# Fitting a helical minibinder to a DnaA domain

How do you bind a surface that is greasy and polar at once? At this site on the DnaA N-terminal domain-containing protein of *Orientia tsutsugamushi*, tyrosine, tryptophan and histidine offered rings to pack against, but those rings also carried groups that are costly to bury without a hydrogen-bond partner. All structures and binding outcomes here came from computation, and none was measured.

The target sequence: MRYELCIATILNSYKLYHLMNQNKLLIAQRSIKKVVQQQISDEDYLSELSKELGSNSILFKVRKYILQHYKYEQVIDKIWFSELENVNEDNVNKKIFIKALTSFEDSYIKSNYKPILEHAFEAQGFSFELVKFIAS

The starting two-helix binder: MSLEEKEAYLAFLKYFKGLAEKRLEEALNSKDKSPDAKTNIKFIRAELKSKEKQIKETERAIKKMKQ

Structure prediction before any mutation:
């Protein structure tokens, strides 16, 4: 029942994203795939993330902090935070510049997750800025 | 954007709102009364307020398209 209900919800969202535009279609496709794979433990998830980003990566530490400390669901990390890119790190001013994959993700993250990201970066000793997205 | 597309976007917003509501319930049921735990609740409530605003805006747009 839980698996089937989760899939039905995501398929409805995928149908919408397929009908909207390519950026939203791409997000819906990634979202469906990532939610279907949602059955691994947080420990296994973070182990794979550590291999991908490196255990000393500030982005890894921030994403881990949000998952473990604030108990955010893996699906939130997979959909919204997994495509964030560290494009510049100013170690003198302790500031990290982050870029979202698309302008839709940038806008959604700014509207819904910016305060938690700011706090999680501050917990690692950094401030962050989402760099201006220039659509082409 | 078609009416069907906006209705499915509304479902997408409601899905993520539901996840945030579950996190809020768990945080409120927690016995952790630290300042950090209170800050977390504040963040979840802000997330919910933003999603509720987006949902209302989308619902209003859908209603206008049906007129």
């Amino acid at each position: 029942m839980r698996y089937e209900l989760c899939i039905a919800t995501i398929l409805n969202s995928y149908k919408l994203y397929h009908l909207m535009n390519q950026n939203k279609l791409l997000i819906a496709q990634r979202s469906i795939k990532k939610v279907v794979q949602q059955q691994i433990s947080d420990e296994d998830y973070l182990s794979e993330l550590s291999k991908e980003l490196g255990s000393n990566s500030i982005l890894f530490k921030v994403r881990k902090y949000i998952l473990q400390h604030y108990k955010y669901e893996q699906v939130i990390d997979k959909i919204w935070f997994s495509e964030l890119e560290n494009v510049n790190e100013d170690n003198v001013n302790k500031k990290i510049f982050i870029k979202a994959l698309t302008s839709f993700e940038d806008s959604y993250i700014k509207s819904n997750y910016k305060p938690i990201l700011e706090h999680a970066f501050e917990a690692q000793g950094f401030s962050f800025e989402l760099v201006k997205f220039i659509a082409s | 954007m078609s009416l069907e597309e906006k209705e499915a976007y509304l479902a997408f917003l409601k899905y993520f709102k539901g996840l945030a509501e579950k996190r809020l319930e768990e945080a409120l049921n927690s016995k952790d009364k630290s300042p950090d735990a209170k800050t977390n609740i504040k963040f979840i409530r802000a997330e919910l307020k933003s999603k509720e605003k987006q949902i209302k805006e989308t619902e209003r747009a859908i209603k206008k398209m049906k007129q």

Each mutant was made from, and compared with, the best design up to that point, which we will call the parent sequence.

## 1. Ala8Ile + Phe16Tyr

On the binder's first helix, Ala8 grazed target Leu16, while Phe16 lay against target Ile76 and Trp80. Predicted affinity was lower for the mutant. No reliable binding arrangement emerged, so crowding by either larger side chain was only a possibility.

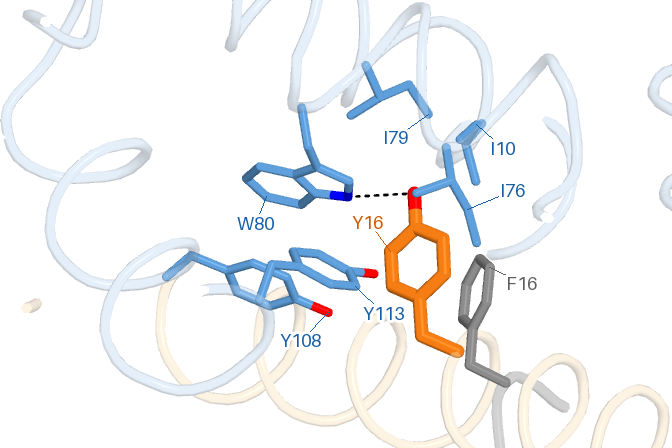
Phe16Tyr near target Ile76, Trp80 and Tyr108, with the old side chain gray, the new one orange and target residues blue. Only one of the repeated predictions is pictured each time, with dashes for its possible hydrogen bonds; a bond that most other predictions lack is treated as absent in the text.

## 2. Leu13Gln + Glu47Ile

Binder Leu13 brushed target Tyr108. On the second helix, Glu47 hydrogen-bonded to target Tyr72 and rested against Tyr113. This pair underperformed badly in silico and could not be placed with confidence. Isoleucine's side chain cannot hydrogen-bond, which may explain part of the loss.

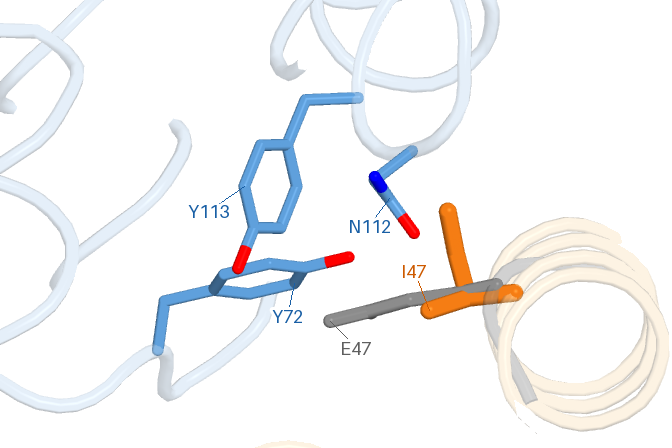
Glu47Ile, overlaid on the parent pose, beside target Tyr72, Asn112 and Tyr113.

## 3. Phe12Leu + Phe43Asp

Here each helix gave up a ring. Binder Phe12 had contacted target Trp80 and Tyr108, and Phe43 had covered target Pro115, Ile116 and His119. The change was computed to be favorable, and the mutant became the parent sequence.

The binder shifted, leaving Leu12 just within reach of Trp80, while Asp43 kept the Pro115 contact and hydrogen-bonded to His119. A polar partner may have suited that histidine, although the smaller leucine could also have helped the binder settle.

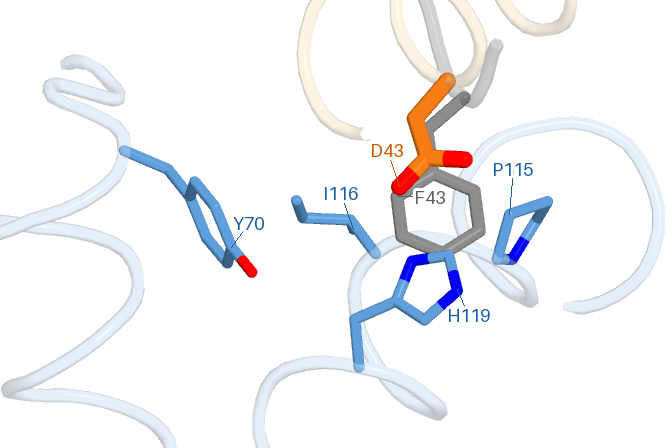
Phe43Asp among target Tyr70, Pro115, Ile116 and His119.

## 4. Tyr15Asn + Leu19Ile

On the first helix, Tyr15 skimmed target Val75, and Leu19 sat against target Glu73 and Ile76. Predicted affinity was much lower, with no dependable pose. Asparagine and the beta-branched isoleucine both suit helices less well than the residues they replaced, which may have contributed.

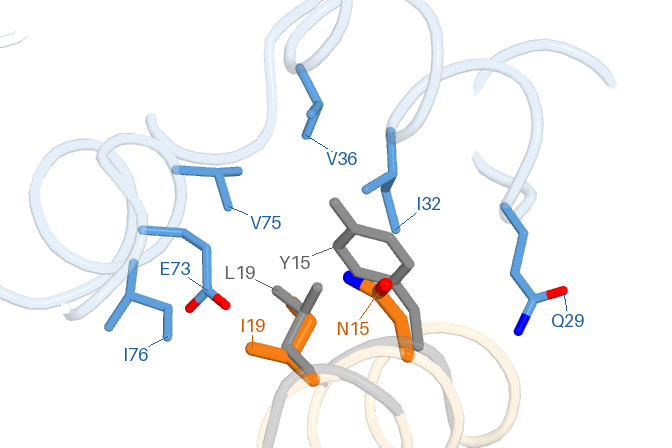
Tyr15Asn and Leu19Ile, overlaid on the parent pose, near target Glu73, Val75 and Ile76.

## 5. Phe16Tyr + Glu47Val

Binder Phe16 now touched target Ile76, Ile79 and Trp80, and Glu47 still bonded to target Tyr72. The combination was computed to be strongly unfavorable, and its placement was uncertain. Losing the glutamate's hydrogen bond was a plausible cost, though it could not be separated from the tyrosine's effect.

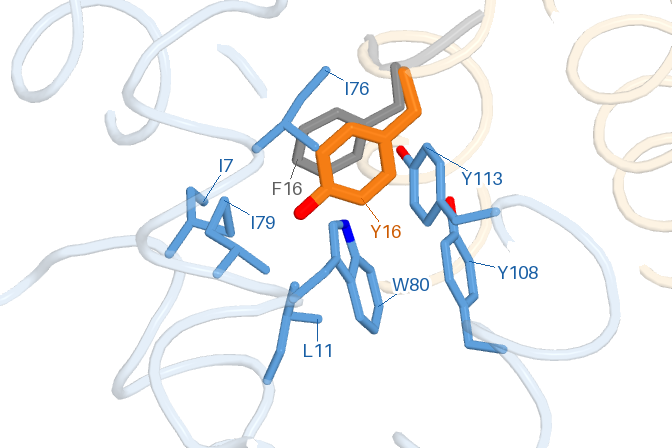
Phe16Tyr, overlaid on the parent pose, near target Ile76, Ile79 and Trp80.

## 6. Tyr9Phe + Phe16Glu + Asn40Gln

Binder Tyr9 leaned on target Phe104 and Tyr108, Phe16 on the patch around target Trp80, and Asn40 on target Tyr70. The mutant outperformed the parent sequence in silico, and all three substitutions were carried forward.

Look at what Glu16 did in the shifted pose. It still packed against Ile76 and Trp80, but also hydrogen-bonded to target Trp80, Tyr108 and Tyr113. A carboxylate can accept bonds from an indole NH and from phenolic hydroxyls, as phenylalanine cannot. That was an attractive explanation, but there were others: Phe9 added target Leu25, and Gln40 bonded to the Tyr70 backbone. Binder Asp43, meanwhile, let go of target Pro115.

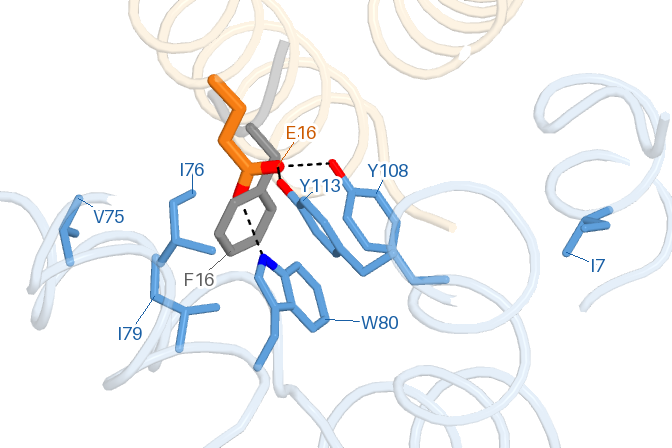
Phe16Glu among target Ile76, Trp80, Tyr108 and Tyr113.

## 7. Leu19Ile + Asp43Gln

Binder Leu19 contacted target Glu73 and Ile76, while Asp43 bonded to target His119. Predicted affinity came out far lower, and no trustworthy pose was found. Leu19Ile had now featured in two large losses, suggesting that branching near the backbone fitted poorly, though it was never tested alone.

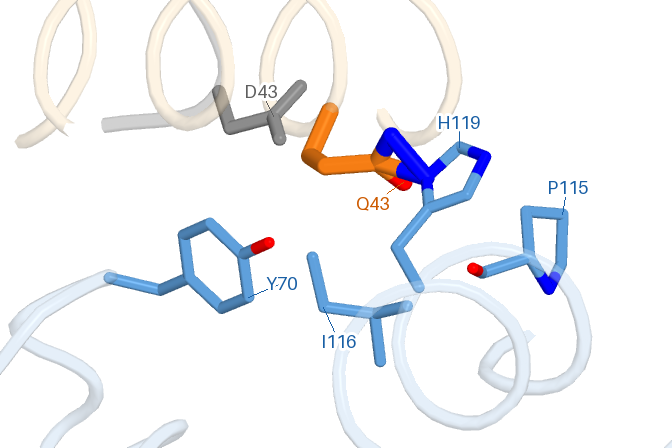
Asp43Gln near target Pro115, Ile116 and His119.

## 8. Asp43His + Ala61Leu

On the second helix, Asp43 held its bond to target His119, and Ala61 had no lasting partner. Predicted affinity was essentially unchanged, so the parent sequence stayed. In a shifted pose, His43 packed against target Tyr70, Pro115 and Ile116, Leu61 remained unengaged, and binder Glu47 lost contact with target Tyr113. New packing may have balanced the losses.

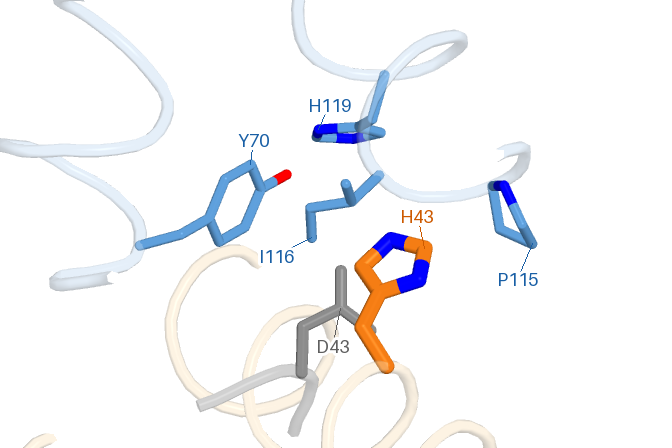
Asp43His among target Tyr70, Pro115, Ile116 and His119.

## 9. Ala11Glu + Ala27Val

Neither of these first-helix alanines touched the target consistently. The substitutions were computed to be favorable, and both were kept. The new side chains made no stable contacts either; the binder moved, and its Gln40 lost the bond to the target's Tyr70 backbone. The contacts did not explain this gain.

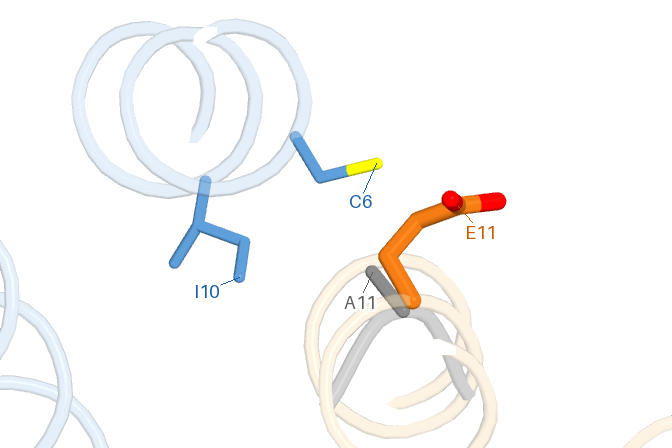
Ala11Glu near target Cys6 and Ile10, with the old binder overlaid on the new pose.

## 10. Asp43Thr + Ser50Ala

Both second-helix residues were hydrogen-bonded, Asp43 to target His119, and Ser50 to target Asn112 and the Ser111 backbone. Predicted affinity was higher, making this the new parent sequence.

As the pose adjusted, Thr43 kept the His119 bond and packed against both His119 and target Ile116. Ala50 only grazed the serine's former partners, and binder Gln40 bonded to the target's His69 backbone. Threonine's hydroxyl and methyl plausibly matched this mixed patch, while alanine may have steadied the helix.

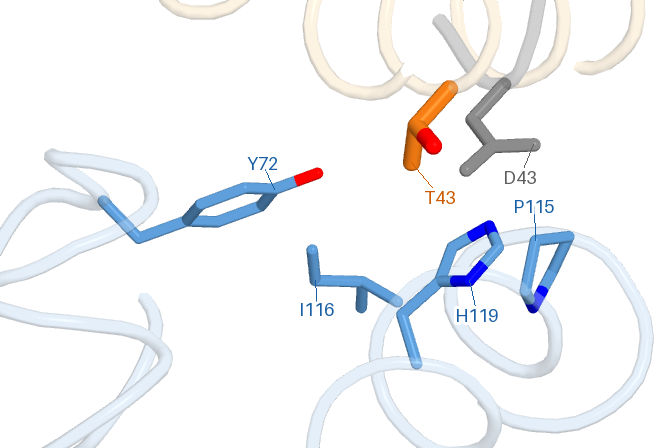
Asp43Thr beside target Pro115, Ile116 and His119.

## 11. Ala8Ile + Leu19Tyr

Binder Ala8 had no regular contact by now, whereas Leu19 still met target Glu73 and Ile76. In silico, the mutant underperformed by a wide margin. Ile8 found no partner, and Tyr19 added target Val75 as the binder shifted. The ring may have displaced the helix from a seat better shaped for leucine.

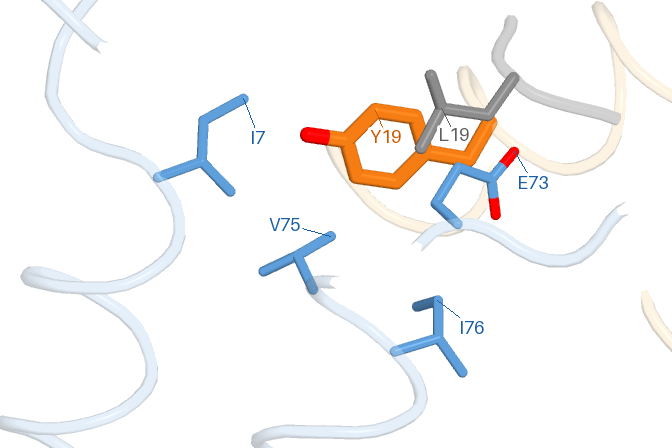
Leu19Tyr beside target Glu73, Val75 and Ile76.

## 12. Leu12Gln + Glu16Gln + Glu47Ile

Binder Leu12 rested on target Trp80, Glu16 bonded to target Trp80, Tyr108 and Tyr113, and Glu47 to target Tyr72. Replacing them was computed to be highly unfavorable. No convincing pose remained, perhaps because both carboxylates and a hydrophobic contact disappeared together.

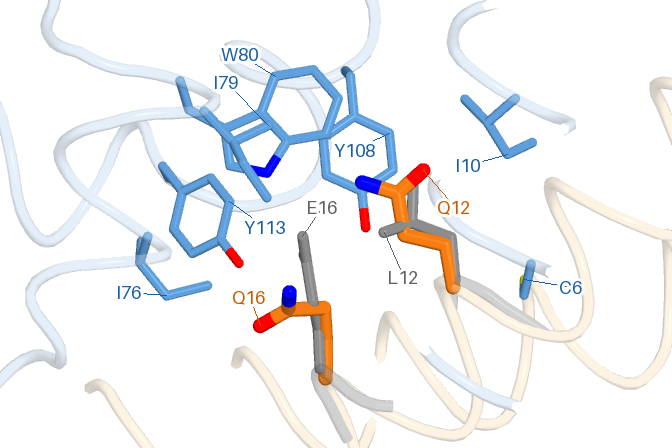
Glu16Gln and Leu12Gln, overlaid on the parent pose, near target Trp80, Tyr108 and Tyr113.

## 13. Glu5Val + Tyr15Phe

On the first helix, Glu5 lacked a steady partner, and Tyr15 lightly touched target Ile7 and Val75. The mutant performed about the same in silico and was not kept. With a shift in pose, Val5 met target Tyr14 and Tyr17, binder Met1 also reached Tyr17, and Phe15 settled onto Ile7 and Val75. Extra peripheral packing apparently brought little net benefit.

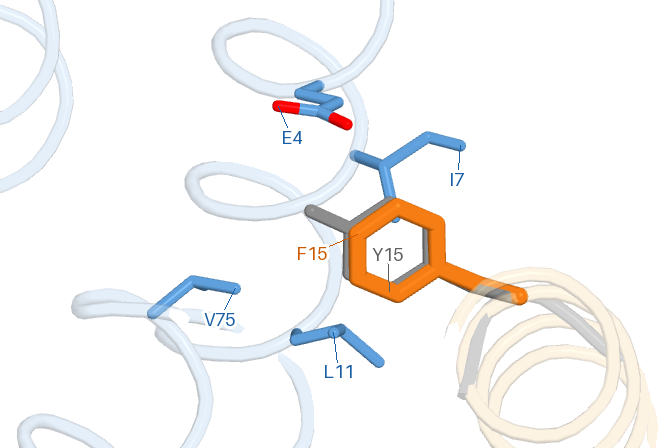
Tyr15Phe near target Ile7 and Val75, with the old binder overlaid on the new pose.

## 14. Tyr15Phe + Asp36Leu + Gln54Asn

Along with the lightly engaged Tyr15, this mutant replaced binder Asp36 and Gln54, which hydrogen-bonded to target His69 and Asn112, respectively. Its predicted affinity was much lower.

Phe15 contacted target Val75, Leu36 moved onto target Tyr70, and the shorter Asn54 scarcely reached target Ser111 and Asn112. Binder Thr43 also lost its packing on target His119. Since Tyr15Phe had been tolerated in the previous mutant, the missing hydrogen bonds were the likelier cause.

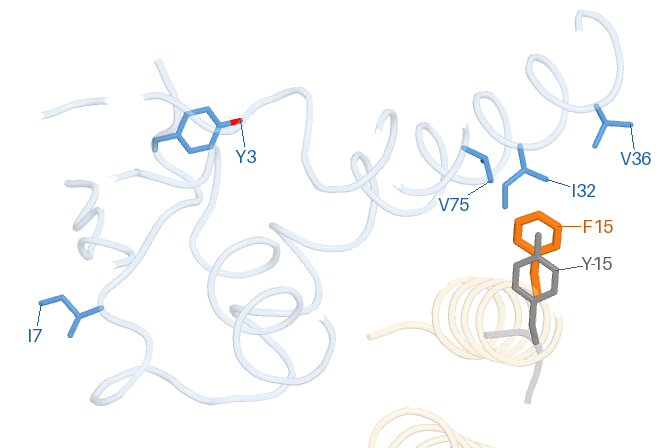
Tyr15Phe near target Tyr3, Ile7 and Val75.

## 15. Phe9Asn + Ala50Ser

Binder Phe9 lay against target Phe104 and Tyr108, and Ala50 brushed target Ser111 and Asn112. This pair was computed to be unfavorable. Ser50 regained its bond to the Ser111 backbone, but Asn9 hardly touched the rings, suggesting that a small amide could not replace aromatic packing.

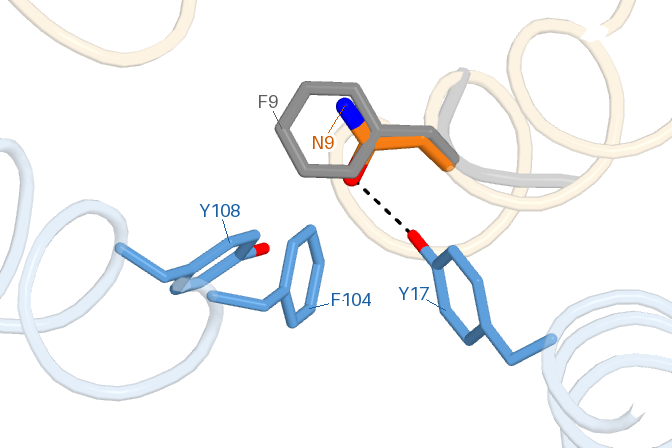
Phe9Asn near target Phe104 and Tyr108, with the old binder overlaid on the new pose.

## 16. Ala8Phe + Tyr15Phe + Lys51Arg

Binder Ala8 and Tyr15 made little or no contact, while Lys51 hydrogen-bonded to target Asn112 and Tyr113. The mutant underperformed severely in silico.

Phe8 reached target Ser13, Tyr17 and Phe104, Phe15 met target Ile10 and Val75, and Arg51 kept the lysine's bonds. But the binder moved, and its Asp36, Thr39 and Gln40 lost interactions with target His69, His119 and Tyr70, respectively. Added bulk at one end may have pried the other loose.

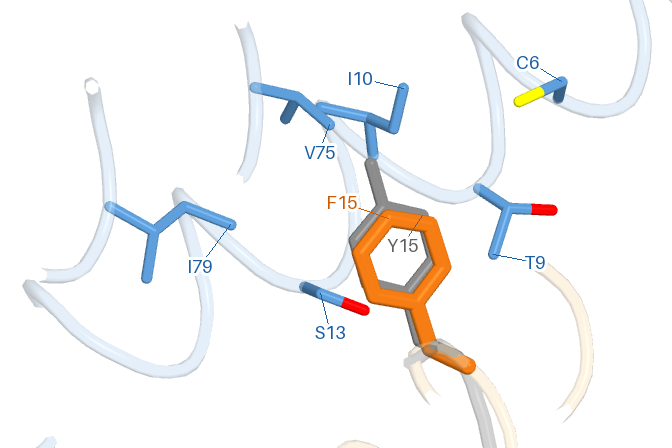
Tyr15Phe near target Ile10 and Val75, with the old binder overlaid on the new pose.

## 17. Leu12Met + Ala50Ser + Lys51Leu

Binder Leu12 touched target Trp80, Ala50 skimmed target Ser111 and Asn112, and Lys51 bonded to target Asn112 and Tyr113. Predicted affinity was lower. In the altered pose, Met12 added target Tyr108 and Ser50 bonded to Ser111 and Asn112, but Leu51 only grazed Tyr108 and Asn112. Losing the lysine's bonds probably outweighed those additions.

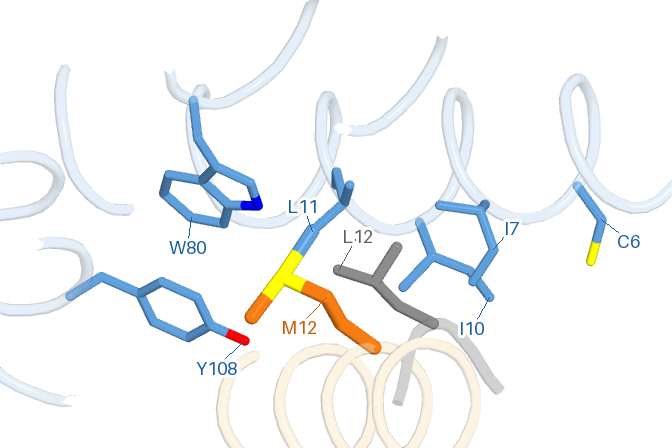
Leu12Met near target Ile10, Trp80 and Tyr108.

## 18. Glu16Leu + Asp36Leu

Two binder carboxylates became leucines: Glu16, bonded to target Trp80, Tyr108 and Tyr113, and Asp36, bonded to target His69. The exchange was computed to be very unfavorable.

Leu16 packed against target Ile76 and Trp80, and Leu36 against target His69 and Tyr70. The pose shifted, bringing some new packing elsewhere but separating binder Thr43 from target His119. Hydrophobic contact apparently could not make up for the lost hydrogen bonds.

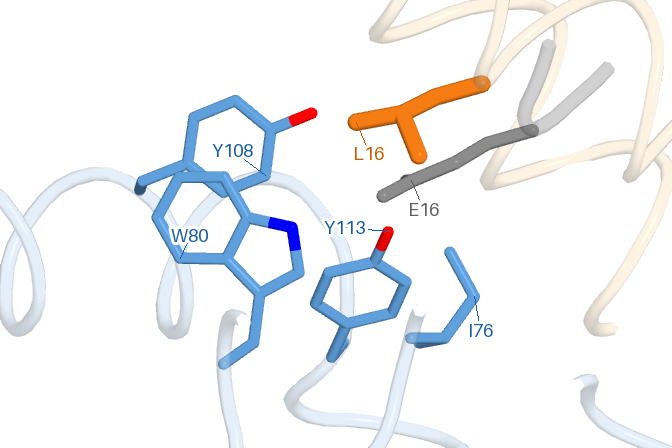
Glu16Leu among target Ile76, Trp80, Tyr108 and Tyr113.

## What the predictions favored

The best design was mutant 10, carrying Tyr9Phe + Ala11Glu + Phe12Leu + Phe16Glu + Ala27Val + Asn40Gln + Phe43Thr + Ser50Ala. Its predicted affinity was far higher than the starting binder's, and its interface was modelled with confidence.

Its sequence: MSLEEKEAFLELLKYEKGLAEKRLEEVLNSKDKSPDAKTQIKTIRAELKAKEKQIKETERAIKKMKQ

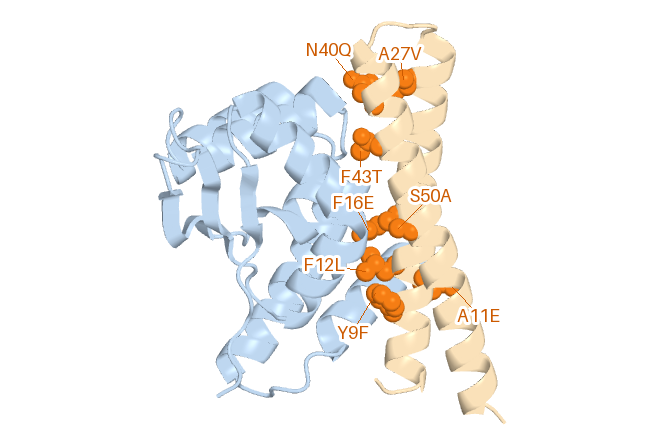
The final complex, with the target pale blue, the binder pale orange and side chains that differ from the start as orange spheres.

So what did this target want? Because substitutions came in groups, preferences at single positions remained inferences. On the first helix, the predictions favored a glutamate at 16, bonding to target Trp80, Tyr108 and Tyr113, amid hydrophobic side chains: a ring at 9 against target Phe104 and Tyr108, and leucines at 12, 13 and 19. Binder Arg23, never varied, formed a salt bridge with target Glu73.

On the second helix, they favored polar partners: Asp36 and Gln40 for target His69 and Tyr70, Thr43 for target Ile116 and His119, Glu47 for target Tyr72, and Lys51 and Gln54 for target Asn112. Alanine sufficed at 50.

The predictions went against mutants that enlarged binder position 8, reshaped Leu19, removed the ring at 9, or put aliphatic side chains at 16, 36, 47 or 51. Overall, they favored a binder that covered the target's rings while giving their polar groups a partner.